# A Nanobody Against an N-Acetyltransferase from Macrococcus

The target is an N-acetyltransferase from Macrococcus, possibly one domain of it.

Target sequence: MTYYIRKATYDDIAEIQEVAKVSWHETYEGIIPADIQNKFLNESYNEEMLKKRIDKSILLVATYDNNIVGFVNLSYLLEGNKSLLMAIYILKAYQGKRIGSKLLSEARSYIDTNTKEVTFEVEVEKENTSAIQFYQSKNFVINEEYVDYFYDYPLQTVKMTMRL

Starting nanobody, numbered sequentially from its first residue: QVQLQESGGGLVQPGGSLRLSCAASGSDTVLMFMGWYRQVPGKERELVATIDVDRDTEFADSARGRFTISRGNAKNTVYLQMNNLKPEDTAVYYCWSQKYFDRPTKTWGQGTQVTVSS

Predicted starting complex, target first:
Amino acid sequence: MTYYIRKATYDDIAEIQEVAKVSWHETYEGIIPADIQNKFLNESYNEEMLKKRIDKSILLVATYDNNIVGFVNLSYLLEGNKSLLMAIYILKAYQGKRIGSKLLSEARSYIDTNTKEVTFEVEVEKENTSAIQFYQSKNFVINEEYVDYFYDYPLQTVKMTMRL
Amino acid sequence: QVQLQESGGGLVQPGGSLRLSCAASGSDTVLMFMGWYRQVPGKERELVATIDVDRDTEFADSARGRFTISRGNAKNTVYLQMNNLKPEDTAVYYCWSQKYFDRPTKTWGQGTQVTVSS
Repeated sequence: MTYYIRKATYDDIAEIQEVAKVSWHETYEGIIPADIQNKFLNESYNEEMLKKRIDKSILLVATYDNNIVGFVNLSYLLEGNKSLLMAIYILKAYQGKRIGSKLLSEARSYIDTNTKEVTFEVEVEKENTSAIQFYQSKNFVINEEYVDYFYDYPLQTVKMTMRL
Repeated sequence: QVQLQESGGGLVQPGGSLRLSCAASGSDTVLMFMGWYRQVPGKERELVATIDVDRDTEFADSARGRFTISRGNAKNTVYLQMNNLKPEDTAVYYCWSQKYFDRPTKTWGQGTQVTVSS
């Protein structure tokens, strides 16, 4: 299977929106109400927000046969030597092919870990056990559990970190 | 987990100035966005100003040129300097923050009243 990873461009916005929409519906059905999902997608994946994410963070796409099949979004290094993993989504038909591992590895390569210790942080819904297992396989450990609120909707949340 | 505490509101005459301050607690990392909204009774909250971690700013048209916004990233503090205040600036001003680009976890302060009366 041949896929390529590259930085997102503004021309990719519509495909990123579709990957996010499909992946959210599949991942969060029965966990997050559909109206909450749609509100989040409209606020976090609208064109203006995606332009900012492309310009001000690490946003990579995985392509297969010239189609975007997944993406990763990682912050640049922030104060306290932290980088935040904000999103990683792969279309269901392309899961289990190590695309997520490659996306994460490529995104982390933008952060200098040779001259300073860096903490990579992710927040994940507690019921998303496959994502938690994926992160654990990448040496993330669970640090904290708490209730986070998506707007007014309570969501059991796990904070995980990995140091390099 | 993030909690916001505002200060600096009050009563001022038209043409006067106020400086609002907000401090965040409960976050061990810098917040991607901080800023201010305001609300007049019976209306929806409206944007006043935002500032991101790189100090890029956005202003509502009604605030542009009269207000300035600044932040301290180390302590997650945000300040709104309001000059040449007008009666139409009377509102409850809410500090606001967002930790990530892609999560809707917006945190709001309790609000501070700004009253501009002749």

The structures and the effects of every change described here were computed from models and interface scores, not measured by experiment.

## CDR3 against the helices and strands

The first step made E58W/K99S/F101M, one change in CDR2 and two in CDR3. Together they appear detrimental to binding, by the model's estimate, so the starting design remained the current lead. In that design E58 formed a salt bridge with the target's K52, K99 formed one with E123, and F101 packed on M49, R53 and M86. The model did not settle on a placement for the variant, so its new contacts cannot be read. Losing two charged partners at once may have contributed, but the three effects cannot be separated.

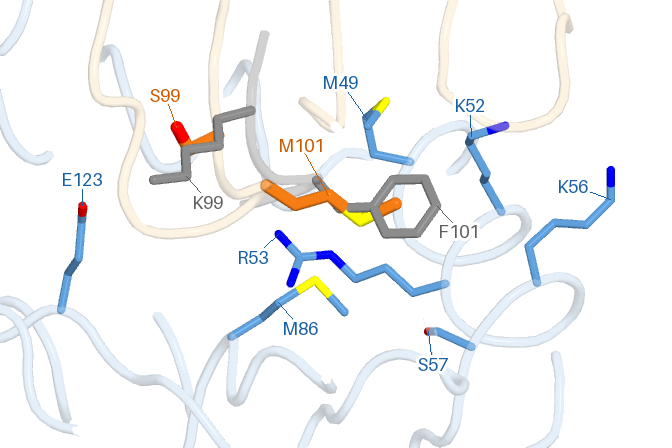
The old side chains (gray) and the new ones (orange) for F101M and K99S, with target residues including M49, R53, M86 and E123 in blue. Throughout, dashed lines are the polar contacts of just the one model drawn; the text goes by what most predictions agree on, which may be fewer bonds.

Next came R103F, alone, in CDR3. Against the current lead, it is predicted to leave the nanobody essentially unchanged, and it was not carried forward. R103 had formed salt bridges with the target's E123, E125 and D148 and packed on F150; F103 kept only packing on E123. The contacts do not explain why so large a loss appeared to cost so little.

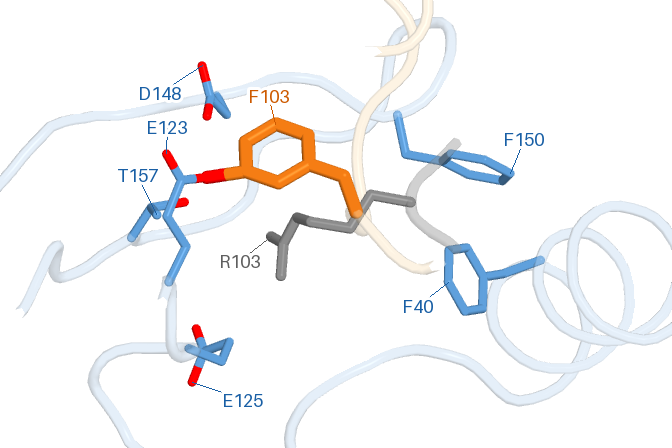
R103F beside the target's E123, E125, D148 and F150.

The third step was D102E, again a single CDR3 substitution. The D102E variant is predicted to be a far stronger binder than the current lead, and it became the new lead. D102 had packed on the target's R53 and M86 and paired with R53. E102 kept the salt bridge, added hydrogen bonds to W24 and Y45, and packed on F40, Y45, M86 and A87. The likely reason is size: glutamate keeps the negative charge on a longer side chain, which can reach more of the surface.

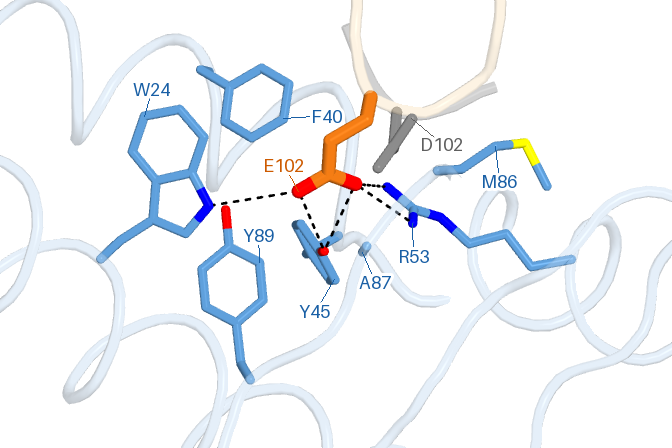
D102E among the target's W24, F40, Y45, R53, M86 and A87.

F101D/E102V/T105L then changed three CDR3 positions. Where these are made, the nanobody's predicted affinity falls sharply, and the lead stood. F101 had packed on the target's M49, K52, R53 and M86, with its backbone hydrogen-bonded to S44, while the side chain of T105 hydrogen-bonded to the backbone of Y149 and Y151. No reliable placement emerged for the variant. Valine cannot pair with R53 as E102 did, and leucine cannot hydrogen-bond as T105 did, which may explain part of the drop.

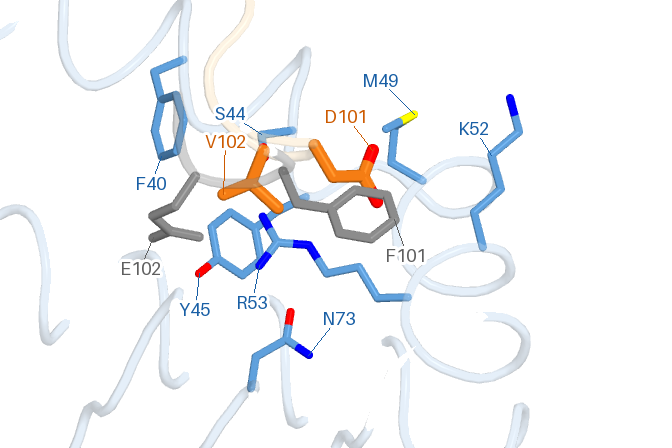
F101D and E102V, laid onto the earlier design's pose, near the target's S44, Y45, M49 and R53.

F101W/E102H/T105S revisited the same three positions. Against the current lead, this variant is predicted to lose on affinity, and it was dropped. W101 kept the backbone hydrogen bond to S44 but exchanged packing on M49 and K52 for K56 and S57. H102 packed only on M86, and S105 still hydrogen-bonded to the backbone of Y149 and also to D148. With T105's role partly preserved, the loss of E102's salt bridge and hydrogen bonds is a plausible cause, though not an isolated one.

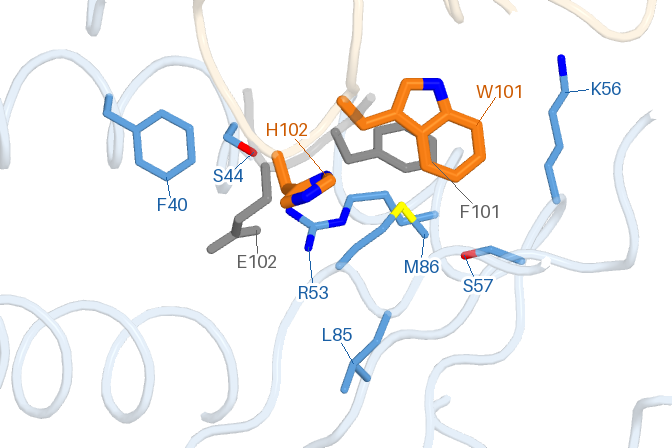
F101W and E102H near the target's S44, R53, K56, S57 and M86.

## CDR1 and the far side of CDR3

D28P/T29P/R103S combined two CDR1 changes with one in CDR3. The set appears strongly detrimental to binding in the predictions, and the lead was kept. T29 had packed on the target's L84 and hydrogen-bonded to E121; P29 held no lasting contact, nor did P28, although D28 had made only slight contact before. S103 lost the salt bridges to E123 and D148 and the packing on F150, leaving a faint touch on F40. Serine is small and uncharged, so it probably could not replace arginine here.

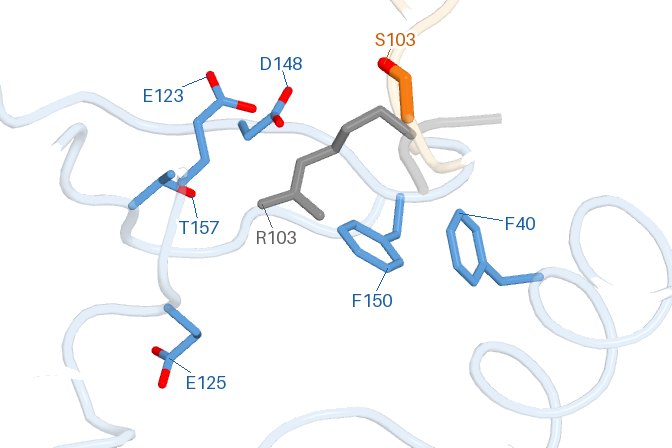
R103S beside the target's F40, E123, D148 and F150.

Y100F/R103K/P104R followed, all in CDR3. Against the current lead, it is predicted to leave a much poorer binder, and none of it was retained. F100 still packed on the target's L84 and M86 but lost Y100's hydrogen bond to E123. K103 lost the salt bridges to E123 and D148, turning toward E43 and S44. R104 gained a salt bridge with E125 but gave up P104's packing on F40, F150 and Y151. One new charge pair seemingly did not repay these losses.

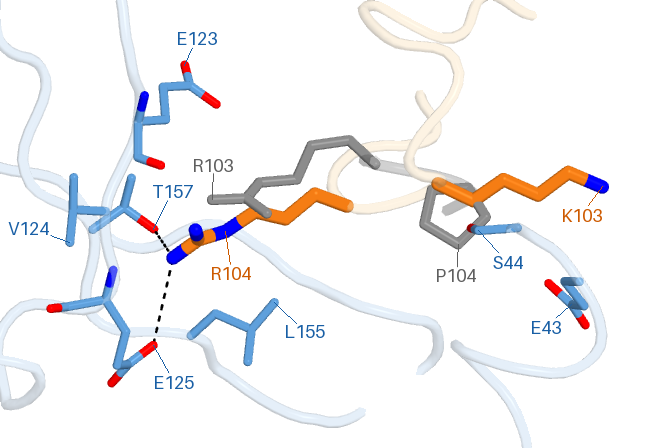
R103K and P104R near the target's E43, S44, E123 and E125.

F101Y/E102D/T105G came next, with E102D restoring the starting residue at 102. The combined variant is predicted to be a weaker binder than the current lead, which was left in place. Y101 kept the S44 hydrogen bond and most of F101's packing. D102 kept its salt bridge with R53 but lost its contacts with W24, Y45 and A87, and G105 made no steady contact. The shorter acid and the missing side chain at 105 are the likelier causes, though the bundle does not prove it.

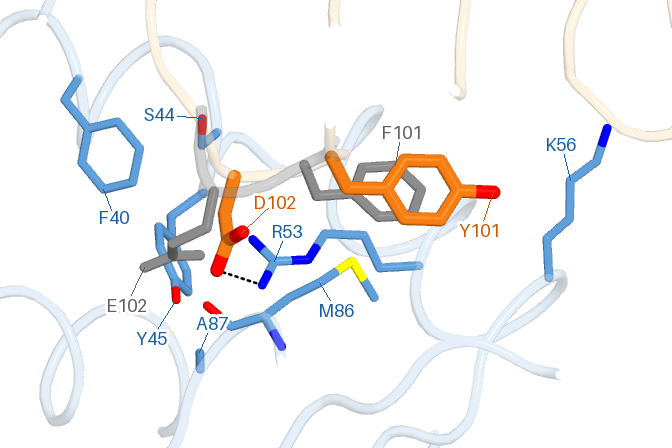
F101Y and E102D near the target's F40, S44, Y45, R53, M86 and A87.

T29I was a single change in CDR1. Where it is made, predicted affinity slips badly, and T29 was retained. T29 had packed on the target's L84 and hydrogen-bonded to E121. The model found no dependable placement for I29, so the loss cannot be traced contact by contact. Isoleucine's side chain cannot form hydrogen bonds, which would fit the result.

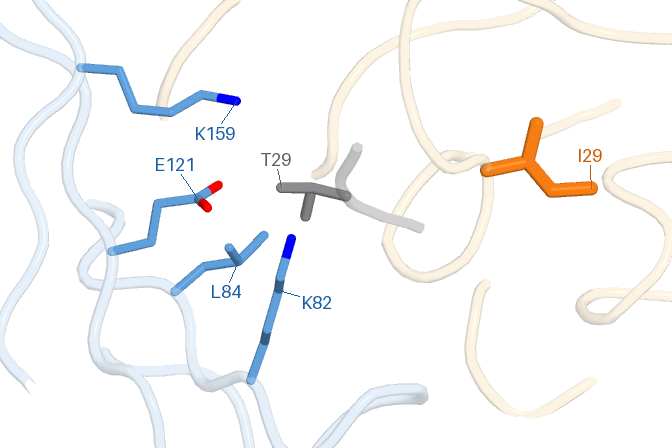
T29I, laid onto the earlier design's pose, near the target's K82, L84, E121 and K159.

P104S, also alone, changed the far side of CDR3. Against the current lead, the variant is predicted to lose on affinity, and P104 stayed. The proline had packed on the target's F40, F150 and Y151, whereas S104 only grazed F150. Y100 also lost its hydrogen bond to E123, although D28 gained a salt bridge with K82. A small polar side chain probably suits this aromatic patch less well than proline.

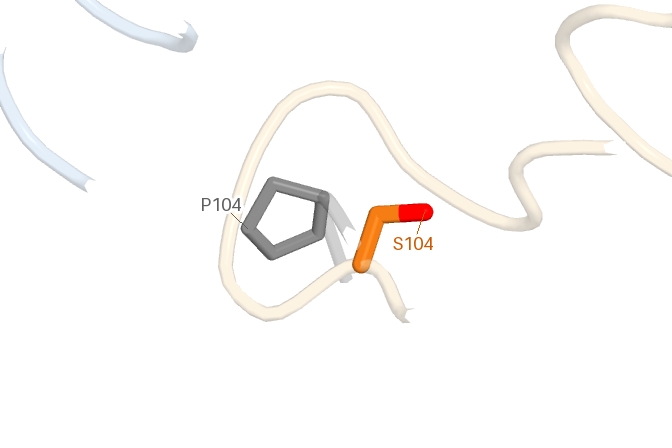
P104S, with the old binder laid onto the new pose and no target residue close enough to be drawn.

## CDR1 and the tip of CDR3

M32L/Y100N/F101Y joined one CDR1 change to two in CDR3. The combination appears highly beneficial to binding in the predictions, and all three substitutions were carried into the new lead. L32 made only light contact with the target's L78, L84 and M86. N100 kept packing on M86 but lost L84 and the hydrogen bond to E123. Y101 held its S44 hydrogen bond and its packing on M49, R53 and M86. Elsewhere, D28 paired with K82 and V53 packed on L78. These contacts do not clearly account for so large a gain, nor do they show which substitution produced it.

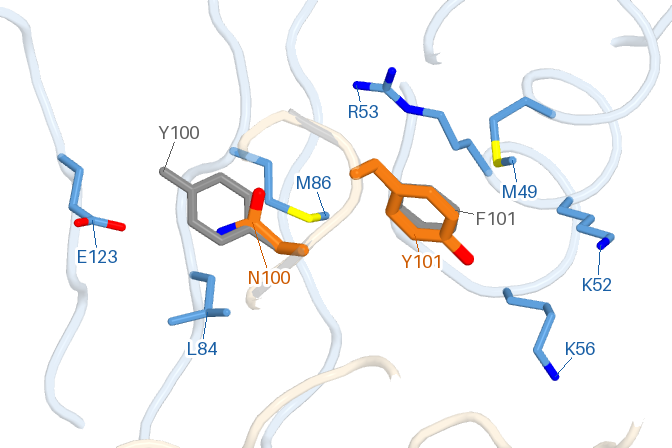
Y100N and F101Y near the target's M49, R53, L84, M86 and E123.

## CDR2 and its neighbouring loops

T29Q/V53K/E58Y spanned CDR1 and CDR2. Against the current lead, it is predicted to leave a far poorer binder, and it was set aside. Q29 kept its packing on the target's L84 but lost T29's hydrogen bonds to K82 and E121. K53 still packed on L78, while Y58 lost the salt bridge with K52 and found no steady replacement. Removing a negative charge opposite a lysine may explain part of the fall.

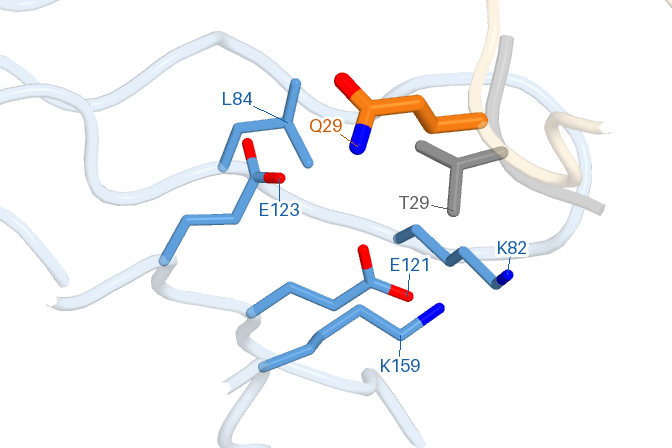
T29Q near the target's K82, L84 and E121.

D52P tested one CDR2 position by itself. The D52P variant is predicted to be a weaker binder than the current lead, so D52 remained. D52 had formed a salt bridge with the target's K56; P52 made no steady contact at all. Proline carries no charge to pair with the lysine, which probably accounts for the loss.

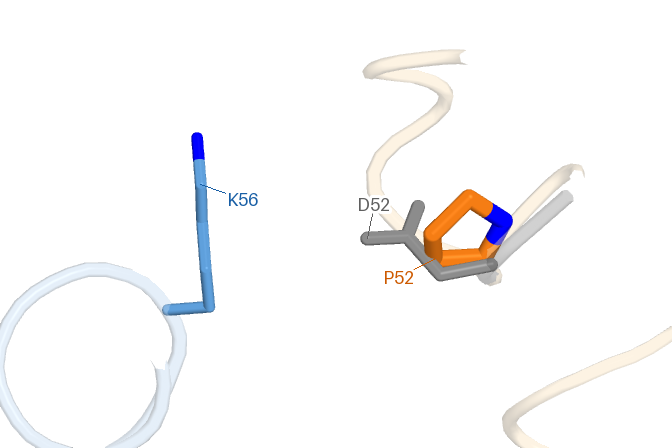
D52P beside the target's K56.

N100F returned to CDR3. Where it is made, predicted affinity slips, and N100 was kept. F100 packed on both L84 and M86 of the target, where N100 had touched only M86. The added packing does not explain a poorer result; E102's lost packing on R53 is one possible cost.

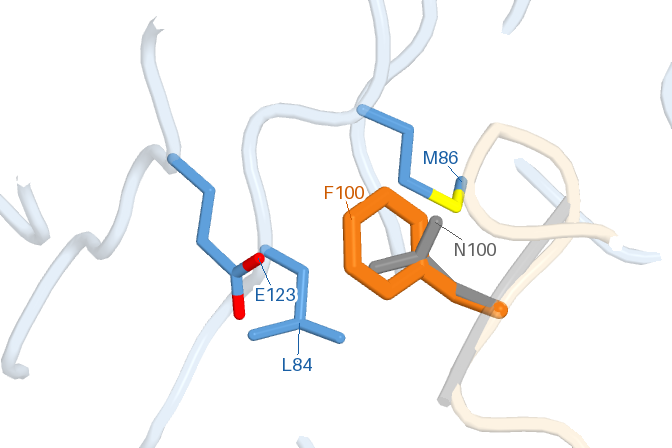
N100F near the target's L84, M86 and E123.

D52W placed a large aromatic residue at the CDR2 position. Against the current lead, the variant is predicted to tie on affinity, and it was not adopted. W52 gave up the salt bridge with K56 but packed on both K52 and K56. That broad aromatic contact may have offset the missing charge.

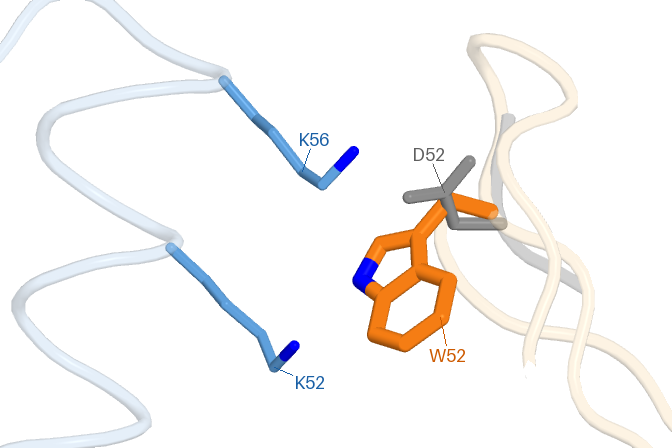
D52W packed near the target's K52 and K56.

K99Y/Y101E/E102W changed three CDR3 positions. The set appears severely detrimental to binding, as modelled, and the lead was unchanged. K99 had formed salt bridges with the target's E123 and D148, Y101 had packed on M49, R53 and M86, and E102 had paired with R53. The variant had no trustworthy placement, so its contacts cannot be compared. The loss of charged partners at 99 and 102 is a reasonable suspect, but the shares are unknown.

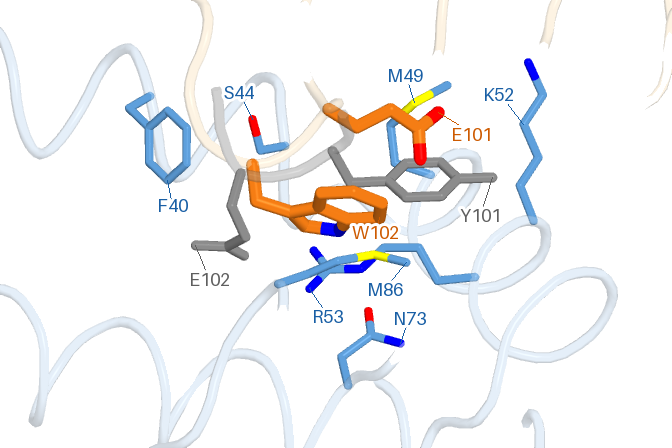
Y101E and E102W, with the target's S44, M49, R53 and M86 among the residues drawn.

The overall best design carries M32L/Y100N/F101Y/D102E and is predicted to bind far better than the starting nanobody.

Best design: QVQLQESGGGLVQPGGSLRLSCAASGSDTVLLFMGWYRQVPGKERELVATIDVDRDTEFADSARGRFTISRGNAKNTVYLQMNNLKPEDTAVYYCWSQKNYERPTKTWGQGTQVTVSS

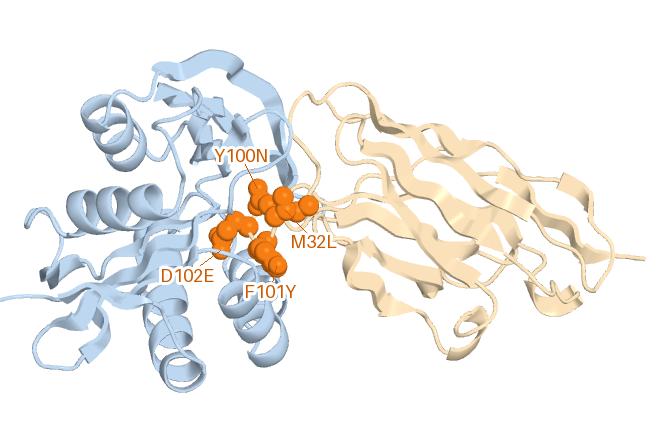
The whole complex, with the target in pale blue, the binder in pale orange and the side chains that differ from the start as orange spheres.

## What this target wants from a binder

The clearest preference in the predictions is for glutamate at 102: an acid to pair with the target's R53, long enough to reach Y45 and A87. Aspartate was far poorer when compared directly, and valine, histidine and tryptophan appeared only in losing combinations. Beside it, position 101 favors an aromatic side chain over M49, R53 and M86. Tyrosine is well supported in the best design, although it also appeared in a losing set.

At 29, the predictions favor threonine, small and polar, near K82, L84 and E121; isoleucine failed alone, and proline and glutamine failed in combinations. At 104, they favor proline against F40, F150 and Y151. Asparagine at 100 beat phenylalanine directly, so more packing there is not automatically better, but its advantage over tyrosine was never isolated.

CDR2 faces lysines K52 and K56, where acids are a sensible choice. At 52, a broad aromatic looked equally acceptable, while proline did not. Keeping E58, K99 and T105 is prudent, since every replacement came in a losing combination, but none was tested alone. Arginine at 103 fits the acidic strands, yet phenylalanine cost little in the starting design, so its importance remains uncertain.

The predictions therefore advise against discarding charge partners without replacement contacts, shortening E102, or trading P104 for a small polar residue.